# Nanobody substitutions against a DUF4911 domain-containing protein

The target is a DUF4911 domain-containing protein from Desulfobulbaceae bacterium A2.

Target sequence: MHLQEIYLFVDRRRIGWLRFLLEGYEGLASLSTVSRETGLVRLCFPGQRDKELWGLLSDISQIISCGSCKT

Starting nanobody (both chains are numbered sequentially): QVQLVESGGGLVQPGGSLRLSCAASGFTFSGSNMNWYRQVPGQGLEWVTSIFIGGLIAYADSVKGRFTVSRDNPKSTVSLQMNSLKPEDTGVYYCMAYDKDGGSRTHWGQGTQVTVSS

Modelled complex:
């Protein structure tokens, strides 16, 4: 199993929500907070579930995106 | 018809910068997730970064902190600012659109060459 890592800039107020959502998604990805101030998080997930993760991120992107964050 | 046209590639020294641009037409740009991929010589196609419909941005570990993606929905363009370039970044960079509303179709550009070398 190959694990992949991606980095997301999210609304820092949504980090907890995103963590719970991922845990409820059968642990689709583990979330580590890299910088709470900027909302930078790291997701680690099995590479074979990448399409499932992208689908989820696409569905929730407006909820978790940081409109004023630097990217 | 759908068209994605990349530009801005070229030859640059290690540590240098380039800015790639992708001009889109023929589909609903604001309803698409936009992506950059690269083809590195001797390796497969590698995902680099995505910018989603809602503005969410994701980066591969290999480019995080060095590359910045942005989109301009009114102009139907996505851009990739590449800083602190390394020889390992050499490759053909492709813009890709994932059109969720259009039956989950993918659209690819023709690519632009980026070469990082002394």
């Amino acid at each position: 199993m190959h694990l992949q890592e991606i980095y997301l800039f999210v609304d820092r107020r949504r980090i907890g929500w995103l963590r719970f959502l991922l845990e409820g998604y059968e642990g689709l990805a583990s979330l580590s907070t890299v910088s709470r101030e900027t909302g930078l998080v790291r997701l680690c997930f099995p590479g074979q579930r990448d399409k499932e993760l992208w689908g989820l991120l696409s569905d929730i992107s407006q909820i978790i995106s940081c409109g004023s964050c630097k990217t | 018809q759908v068209q994605l046209v990349e530009s801005g590639g070229g030859l640059v020294q290690p540590g240098g910068s380039l800015r790639l641009s992708c001009a889109a037409s023929g589909f609903t740009f604001s309803g698409s997730n936009m992506n950059w991929y690269r083809q590195v010589p001797g390796q497969g196609l590698e995902w680099v970064t995505s910018i989603f419909i809602g503005g969410l941005i994701a980066y591969a570990d290999s480019v995080k902190g060095r590359f910045t993606v942005s989109r301009d929905n009114p102009k139907s363009t996505v851009s990739l600012q590449m800083n602190s370039l390394k020889p390992e970044d050499t490759g053909v960079y492709y813009c890709m659109a994932y059109d969720k509303d259009g039956g989950s179709r993918t659209h690819w550009g023709q690519g632009t060459q980026v070469t990082v070398s002394s």

Every structure and every effect on binding described here is a computational prediction, not a measurement.

## S50Y/F52L/Y59W

All three substitutions lie in the nanobody's CDR2. Ser50 grazes target Trp54, while Phe52 rests against the helical target residues Trp54, Leu57, Ser58 and Ser61. Tyr59 pairs its backbone with target Tyr7, in a strand, and leans on target Phe9.

The calculation strongly disfavors this mutant and finds no reliable binding mode. Extra bulk at 50 and 59 or the loss of the ring at 52 could each be responsible.

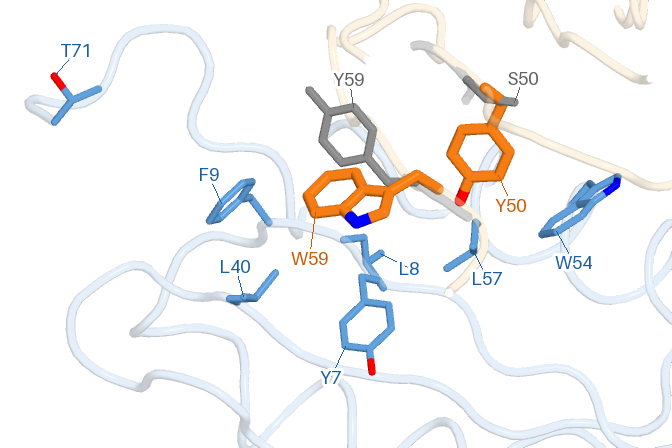
Y59W and S50Y near target Tyr7, Phe9 and Trp54, with old side chains gray, new ones orange and target residues blue. These views use one predicted model apiece and draw its polar contacts as dashes; the discussion ignores those that don't recur across predictions.

## F52L/I53T/G55A

Phe52 covers part of the target helix. Beside it in CDR2, Ile53 only brushes target Ser61 and Gln62, and Gly55 brushes target Ser65.

The modelled interaction gets much weaker, and the nanobody cannot be placed with confidence. Suspicion falls on F52L, shared with the previous mutant, since leucine offers less flat surface than phenylalanine, but it is not tested alone.

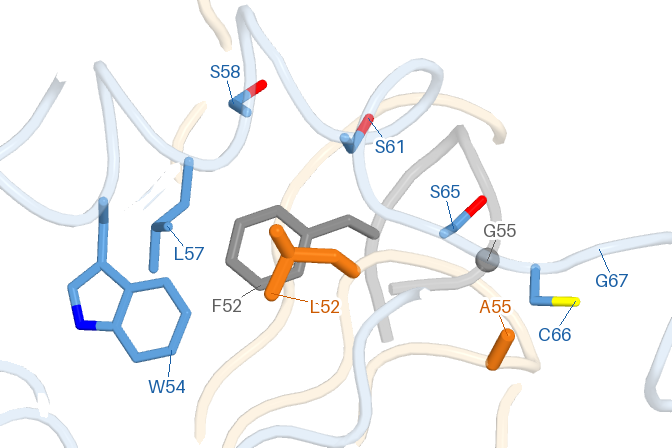
F52L and G55A beside target Trp54, Leu57, Ser58, Ser61 and Ser65.

## I53F/G54A/L56F

In CDR2, Ile53 lies at the edge of the interface, the Gly54 backbone hydrogen-bonds to target Ser65, and Leu56 nestles against target Leu57, Ser61 and Ile64.

Together the substitutions are predicted to diminish binding sharply, leaving no dependable pose. Each adds volume, which may crowd a loop that already runs close to the helix.

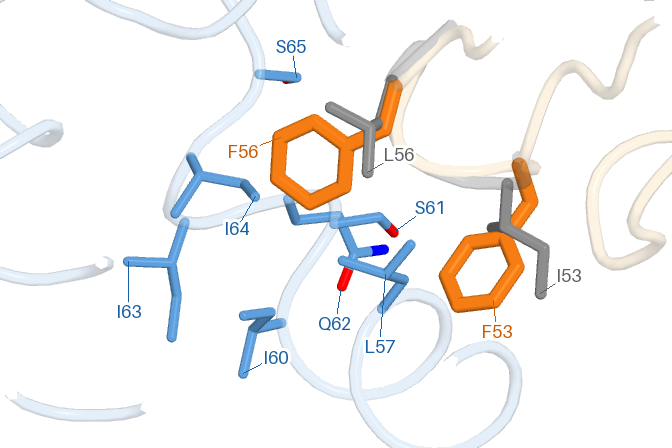
L56F and I53F overlaid on the earlier pose, near target Leu57, Ser61, Gln62 and Ile64.

## I57L

Ile57 of CDR2 forms a backbone-to-backbone hydrogen bond with target Phe9, and its side chain touches target Thr71.

This substitution is predicted to be helpful, and the mutant becomes the current lead. Leu57 keeps the backbone bond and lies against target Phe9 instead of Thr71, while the nanobody's Ile53 gains a backbone hydrogen bond to target Ser61. Moving the branch point one carbon outward may let the side chain reach the aromatic ring more easily.

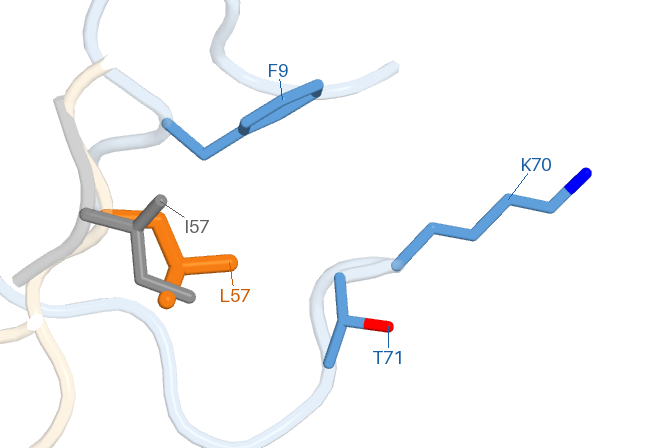
I57L with target Phe9, Lys70 and Thr71.

## G54R/L56Y/L57R

In the current lead, Gly54 bonds through its backbone to target Ser65, Leu56 contacts target Ser61 and Ile64, and Leu57 both pairs with and rests on target Phe9.

The mutant is heavily disfavored by the calculation, with no trustworthy complex. Long charged side chains and a bulky phenol plausibly suit this close, partly hydrophobic contact poorly.

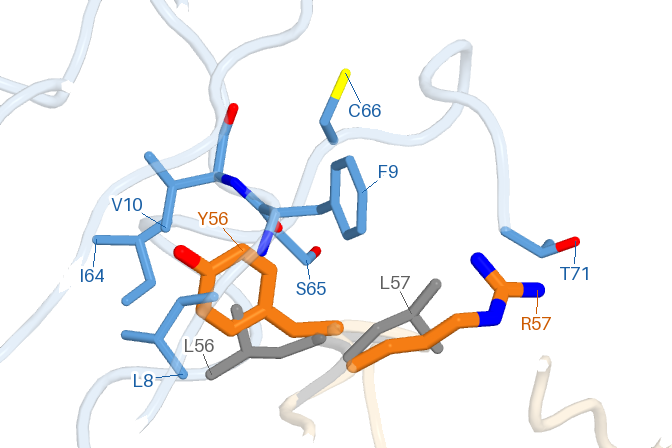
L56Y and L57R overlaid on the earlier pose, near target Leu8, Phe9, Ile64 and Thr71.

## F52L/G54S/K100R

Phe52 sits on the target helix and Gly54 bonds to target Ser65. In CDR3, Lys100 hydrogen-bonds to target Ser58 and forms a salt bridge with target Asp59.

Predicted binding falls steeply, and no pose is convincing. Arginine preserves the positive charge, so the lost ring at 52 or the new side chain at 54 seems the likelier cause.

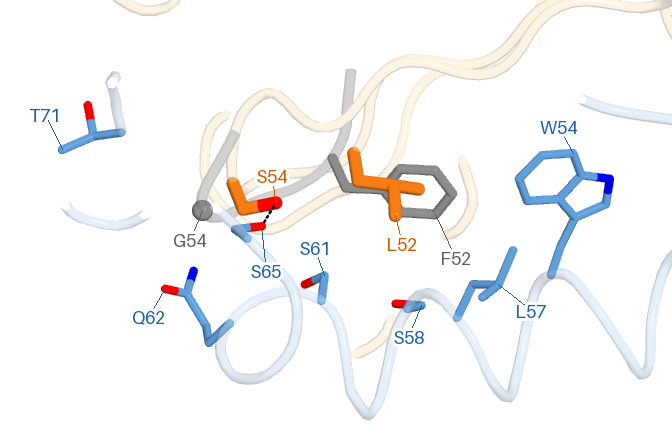
F52L and G54S near target Trp54, Leu57, Ser61 and Ser65.

## N33D/L57I/T106E

Asn33 in CDR1 hydrogen-bonds to target Ser58, Leu57 engages target Phe9, and Thr106 in CDR3 has no consistent partner.

The modelled interaction gets stronger, so all three substitutions pass into the current lead. Asp33 keeps the bond to target Ser58, Ile57 retains only the backbone pairing, and Glu106 forms a salt bridge with target Lys51. Nanobody Ser50 gains a hydrogen bond to target Trp54, and Leu56 regains contact with target Leu57. Gly54 takes over the backbone bond to target Ser61 from Ile53, which also leaves target Gln62. The new charge pair is a plausible contributor, though its share cannot be separated.

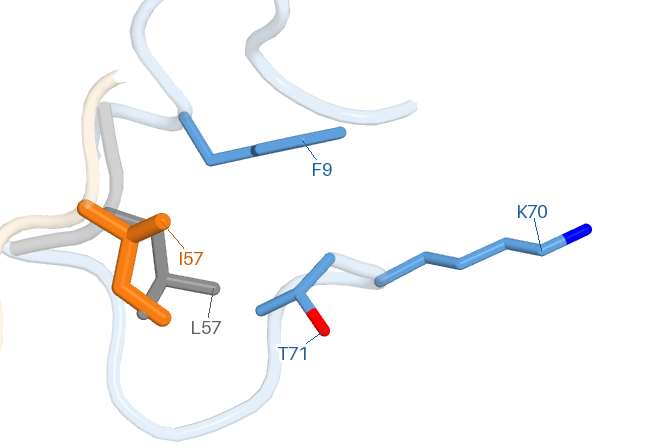
L57I with target Phe9, Lys70 and Thr71.

## G54D/I57L/Y59A

The Gly54 backbone now bonds to target Ser61 and Ser65. Ile57 pairs with target Phe9, and Tyr59 pairs with target Tyr7 while its ring meets target Phe9.

This combination is predicted to be very harmful, and no credible pose emerges. Leucine has already been accommodated at 57, which points to crowding by Asp54 or to the missing ring at 59.

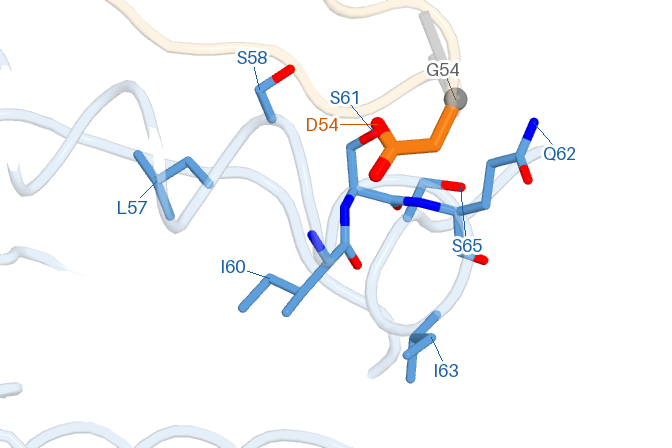
G54D overlaid on the earlier pose, near target Ser61, Gln62 and Ser65.

## A58S/Y98F/K100Y

Ala58 in CDR2 lightly touches target Tyr7 and Leu8. In CDR3, Tyr98 makes no lasting contact, whereas Lys100 lies against and bonds to target Ser58 and pairs with target Asp59.

The calculation disfavors the mutant by a wide margin and cannot settle on a binding mode. Tyrosine cannot replace the salt bridge, and serine adds polarity beside the target strand, but either explanation is tentative.

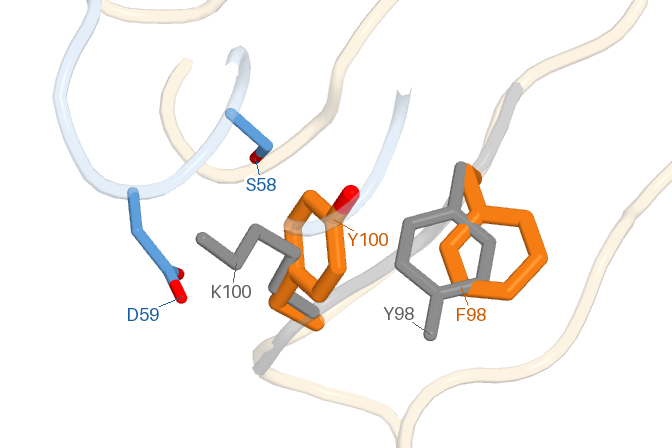
K100Y and Y98F overlaid on the earlier pose, with target Ser58 and Asp59.

## I57M/A58V/Y59G

These CDR2 positions run along the target strand: Ile57 pairs with target Phe9, Ala58 skims target Tyr7 and Leu8, and Tyr59 pairs with target Tyr7 and leans on Phe9.

The modelled interaction gets far weaker. Both backbone pairings survive, and there is new packing of Met57 on target Phe9, Val58 on target Ile6 and Leu8, and Leu56 on target Leu8. However, Gly59 has no ring to offer, and framework Lys64 approaches the like-charged target Arg42. Ser50 and Gly54 lose their bonds to target Trp54 and Ser61, respectively, and Lys100 stops packing against target Ser58. The added hydrophobic contact apparently cannot make up for these changes.

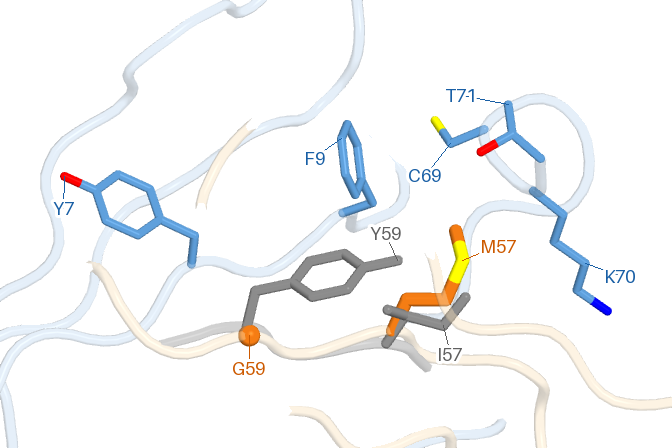
I57M and Y59G with target Tyr7, Phe9 and Thr71.

## I57V/Y59S/K100Y

Ile57 and Tyr59 hold the target strand at Phe9 and Tyr7, while Lys100 engages target Ser58 and Asp59.

These substitutions are predicted to diminish binding. Val57 and Ser59 keep the backbone bonds, but position 59 no longer touches target Phe9. Tyr100 rests on target Ser58 without the hydrogen bond or salt bridge, and Ser50 loses its bond to target Trp54. Backbone pairing alone seems insufficient when side-chain contacts are removed.

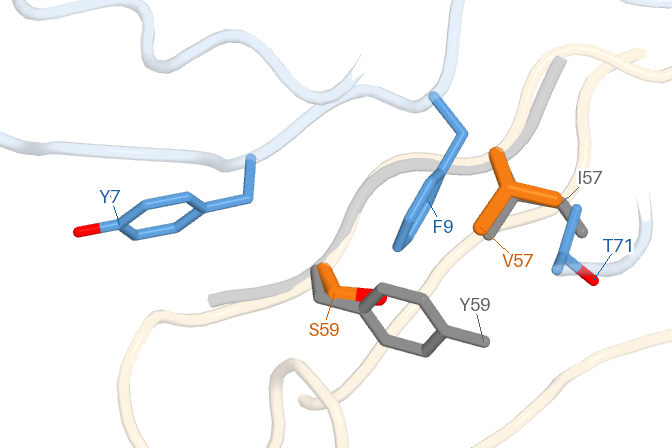
I57V and Y59S with target Tyr7, Phe9 and Thr71.

## G55N/I57L/K100H

Gly55 makes only glancing contact with target Ser65, Ile57 pairs with target Phe9, and Lys100 bonds to target Ser58 and Asp59.

The mutant is favored by the calculation and takes over as the current lead. Asn55 remains peripheral, Leu57 keeps the backbone bond, and Leu56 extends its contact to target Ser65. His100 hydrogen-bonds to target Ser58 without the salt bridge, so that charge pair appears dispensable. The contacts do not clearly explain the gain, although I57L was favored alone in an earlier background.

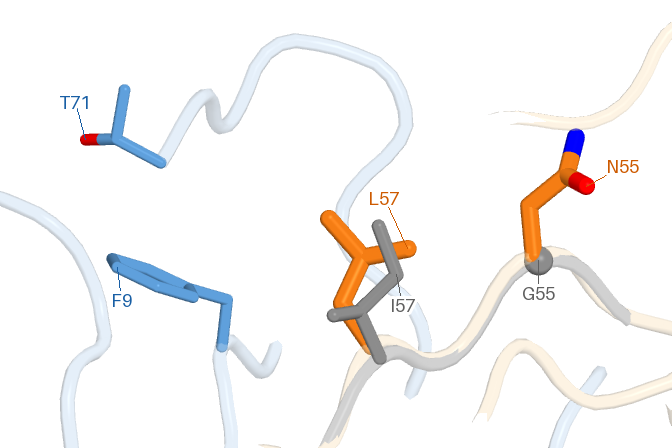
I57L and G55N with target Phe9 and Thr71.

## L57P

Leu57 contributes a backbone hydrogen bond to target Phe9.

Proline here is predicted to be severely harmful, with no reliable pose. It lacks an amide hydrogen and restricts the backbone, so it probably breaks the strand pairing that isoleucine, leucine, methionine and valine can all maintain.

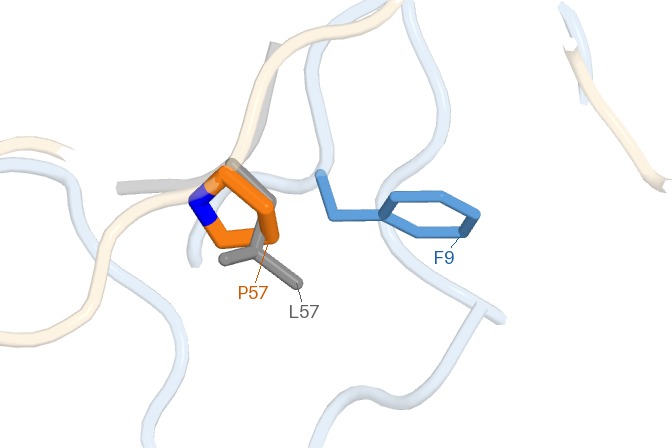
L57P overlaid on the earlier pose, with target Phe9.

## D33N/F52S/L56F

Asp33 bonds to target Ser58, Phe52 lies across the helix from target Trp54 to Ser61, and Leu56 contacts target Leu57, Ser61, Ile64 and Ser65.

The modelled interaction weakens greatly and the placement becomes uncertain. Serine removes most of the hydrophobic surface at 52, and phenylalanine may be too large at 56. Their effects cannot be told apart from that of D33N.

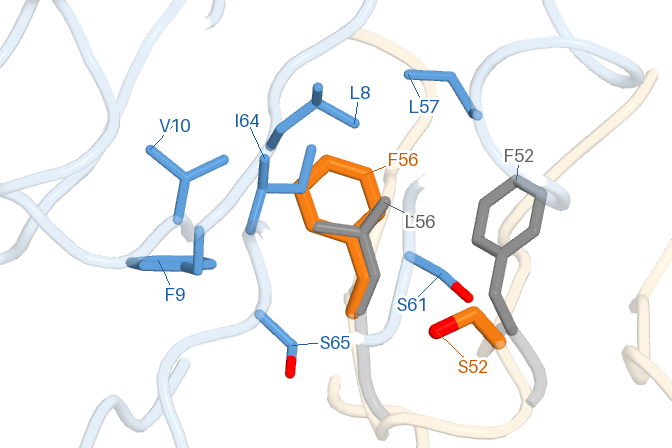
L56F and F52S overlaid on the earlier pose, near target Leu8, Leu57, Ser61 and Ile64.

## L56P/L57E/Y59R

Leu56 sits against the end of the target helix, while Leu57 and Tyr59 pair with target Phe9 and Tyr7.

The calculation comes down heavily against this mutant and yields no dependable complex. Proline may distort the approach to the strand, and the other substitutions put charges beside an aromatic surface.

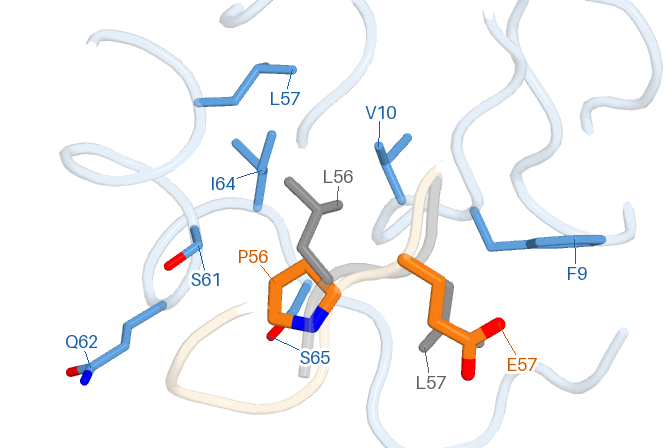
L56P and L57E overlaid on the earlier pose, near target Phe9, Leu57, Ser61 and Ile64.

## L56E

Leu56 is in contact with target Leu57, Ser61, Ile64 and Ser65.

This substitution alone is predicted to diminish binding drastically, leaving no credible pose. A carboxylate is likely costly to bury against leucine and isoleucine. Given the mutants with phenylalanine, tyrosine and proline here, the site may select for leucine's shape as well as its hydrophobicity.

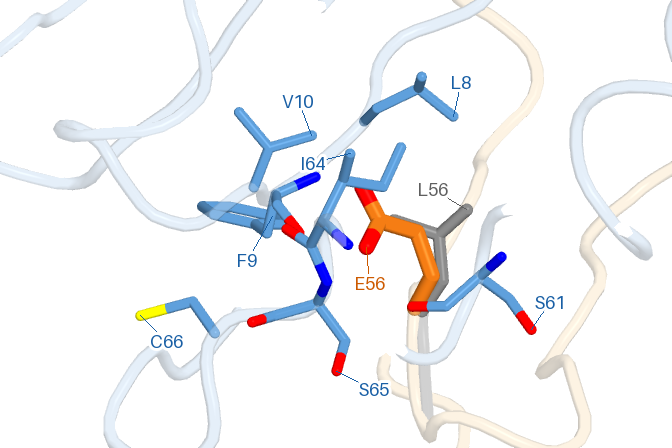
L56E overlaid on the earlier pose, near target Leu8, Val10, Ser61 and Ile64.

## A58S

Ala58 is just within reach of target Tyr7 and Leu8.

Serine is disfavored by the calculation. It makes the same faint contacts, while the salt bridge between nanobody Glu106 and target Lys51 disappears. The hydroxyl gains no evident partner, but the local contacts do not explain the loss elsewhere.

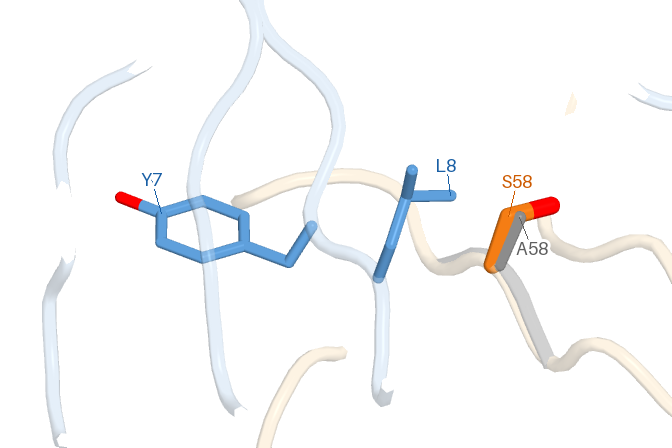
A58S with target Tyr7 and Leu8.

## D33N

Asp33 hydrogen-bonds to target Ser58.

With the original asparagine restored, the modelled interaction gets weaker. Asn33 still bonds to target Ser58, but His100 no longer does, and the backbone bond to target Ser61 shifts from Gly54 to Ile53. Aspartate may be the better acceptor and help organize the neighboring hydrogen bonds.

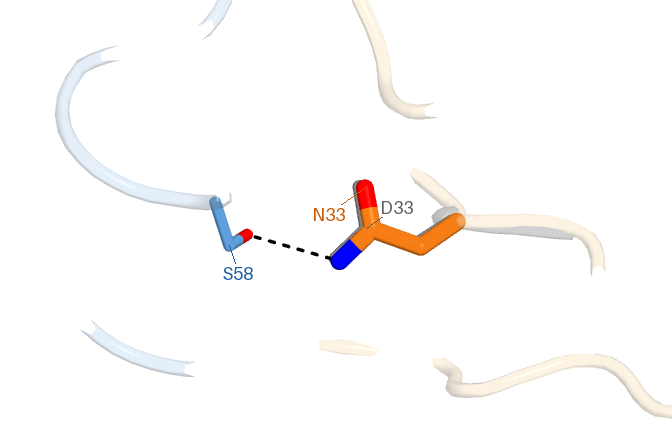
D33N with target Ser58.

## N55Q/Y59Q/H100T

Asn55 grazes target Ser65, Tyr59 pairs with target Tyr7 and leans on Phe9, and His100 bonds to target Ser58.

The mutant is predicted to bind far more weakly, and its position is unresolved. Glutamine removes the ring at 59 and threonine may be too short to reach target Ser58, though neither substitution is isolated.

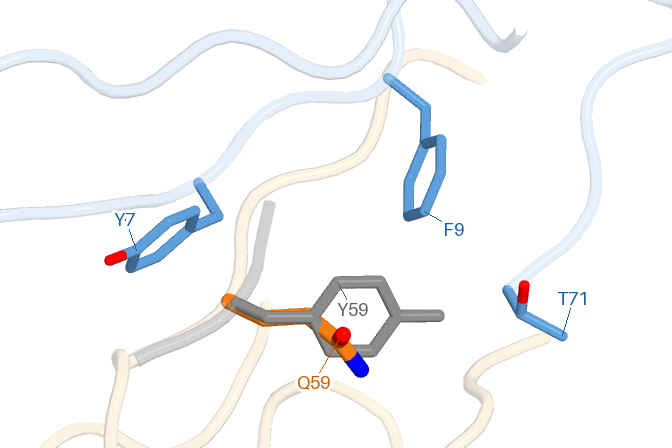
Y59Q overlaid on the earlier pose, with target Tyr7, Phe9 and Thr71.

## Final design and target preferences

The best design is the lead established by G55N/I57L/K100H, which differs from the start by N33D/G55N/I57L/K100H/T106E. It is predicted to bind far better than the starting nanobody, through a confidently modelled interface.

Final sequence: QVQLVESGGGLVQPGGSLRLSCAASGFTFSGSDMNWYRQVPGQGLEWVTSIFIGNLLAYADSVKGRFTVSRDNPKSTVSLQMNSLKPEDTGVYYCMAYDHDGGSREHWGQGTQVTVSS

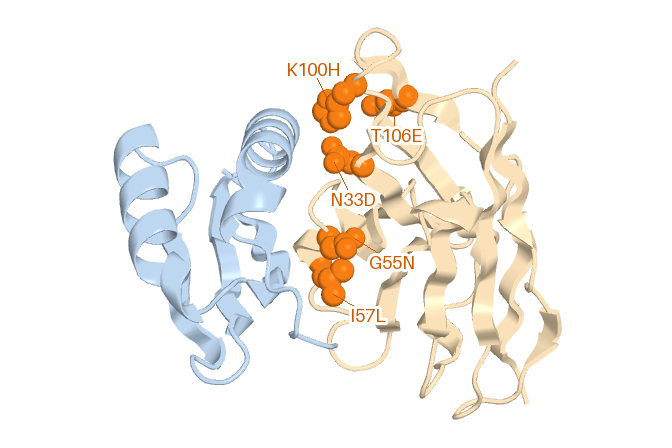
The final complex, with the target pale blue, the nanobody pale orange and side chains that differ from the start as orange spheres.

The predictions favor a CDR2 that grips both the target's strand and its helix. Along the strand, nanobody positions 57 and 59 need backbones able to pair with target Phe9 and Tyr7, preferably as Leu57 and Tyr59 with alanine between them. Framework Trp47 covers target Ile6 and Trp54, and framework Asp61 and Lys64 meet target Tyr7, though none of these is varied.

Against the helix, the calculations favor aromatic Phe52, aliphatic Leu56 and glycine at 54, whose backbone bonds to target Ser61 and Ser65. Polar partners complete the modelled interface: Asp33 and His100 for target Ser58, Ser50 for target Trp54, and Glu106 for target Lys51.

The clearest substitutions to avoid are glutamate at 56 and proline at 57, followed by serine at 58 and asparagine at 33. Every mutant that replaces Phe52, Gly54 or Tyr59 is also disfavored, but always in combination with other substitutions, so the case for keeping each is less direct.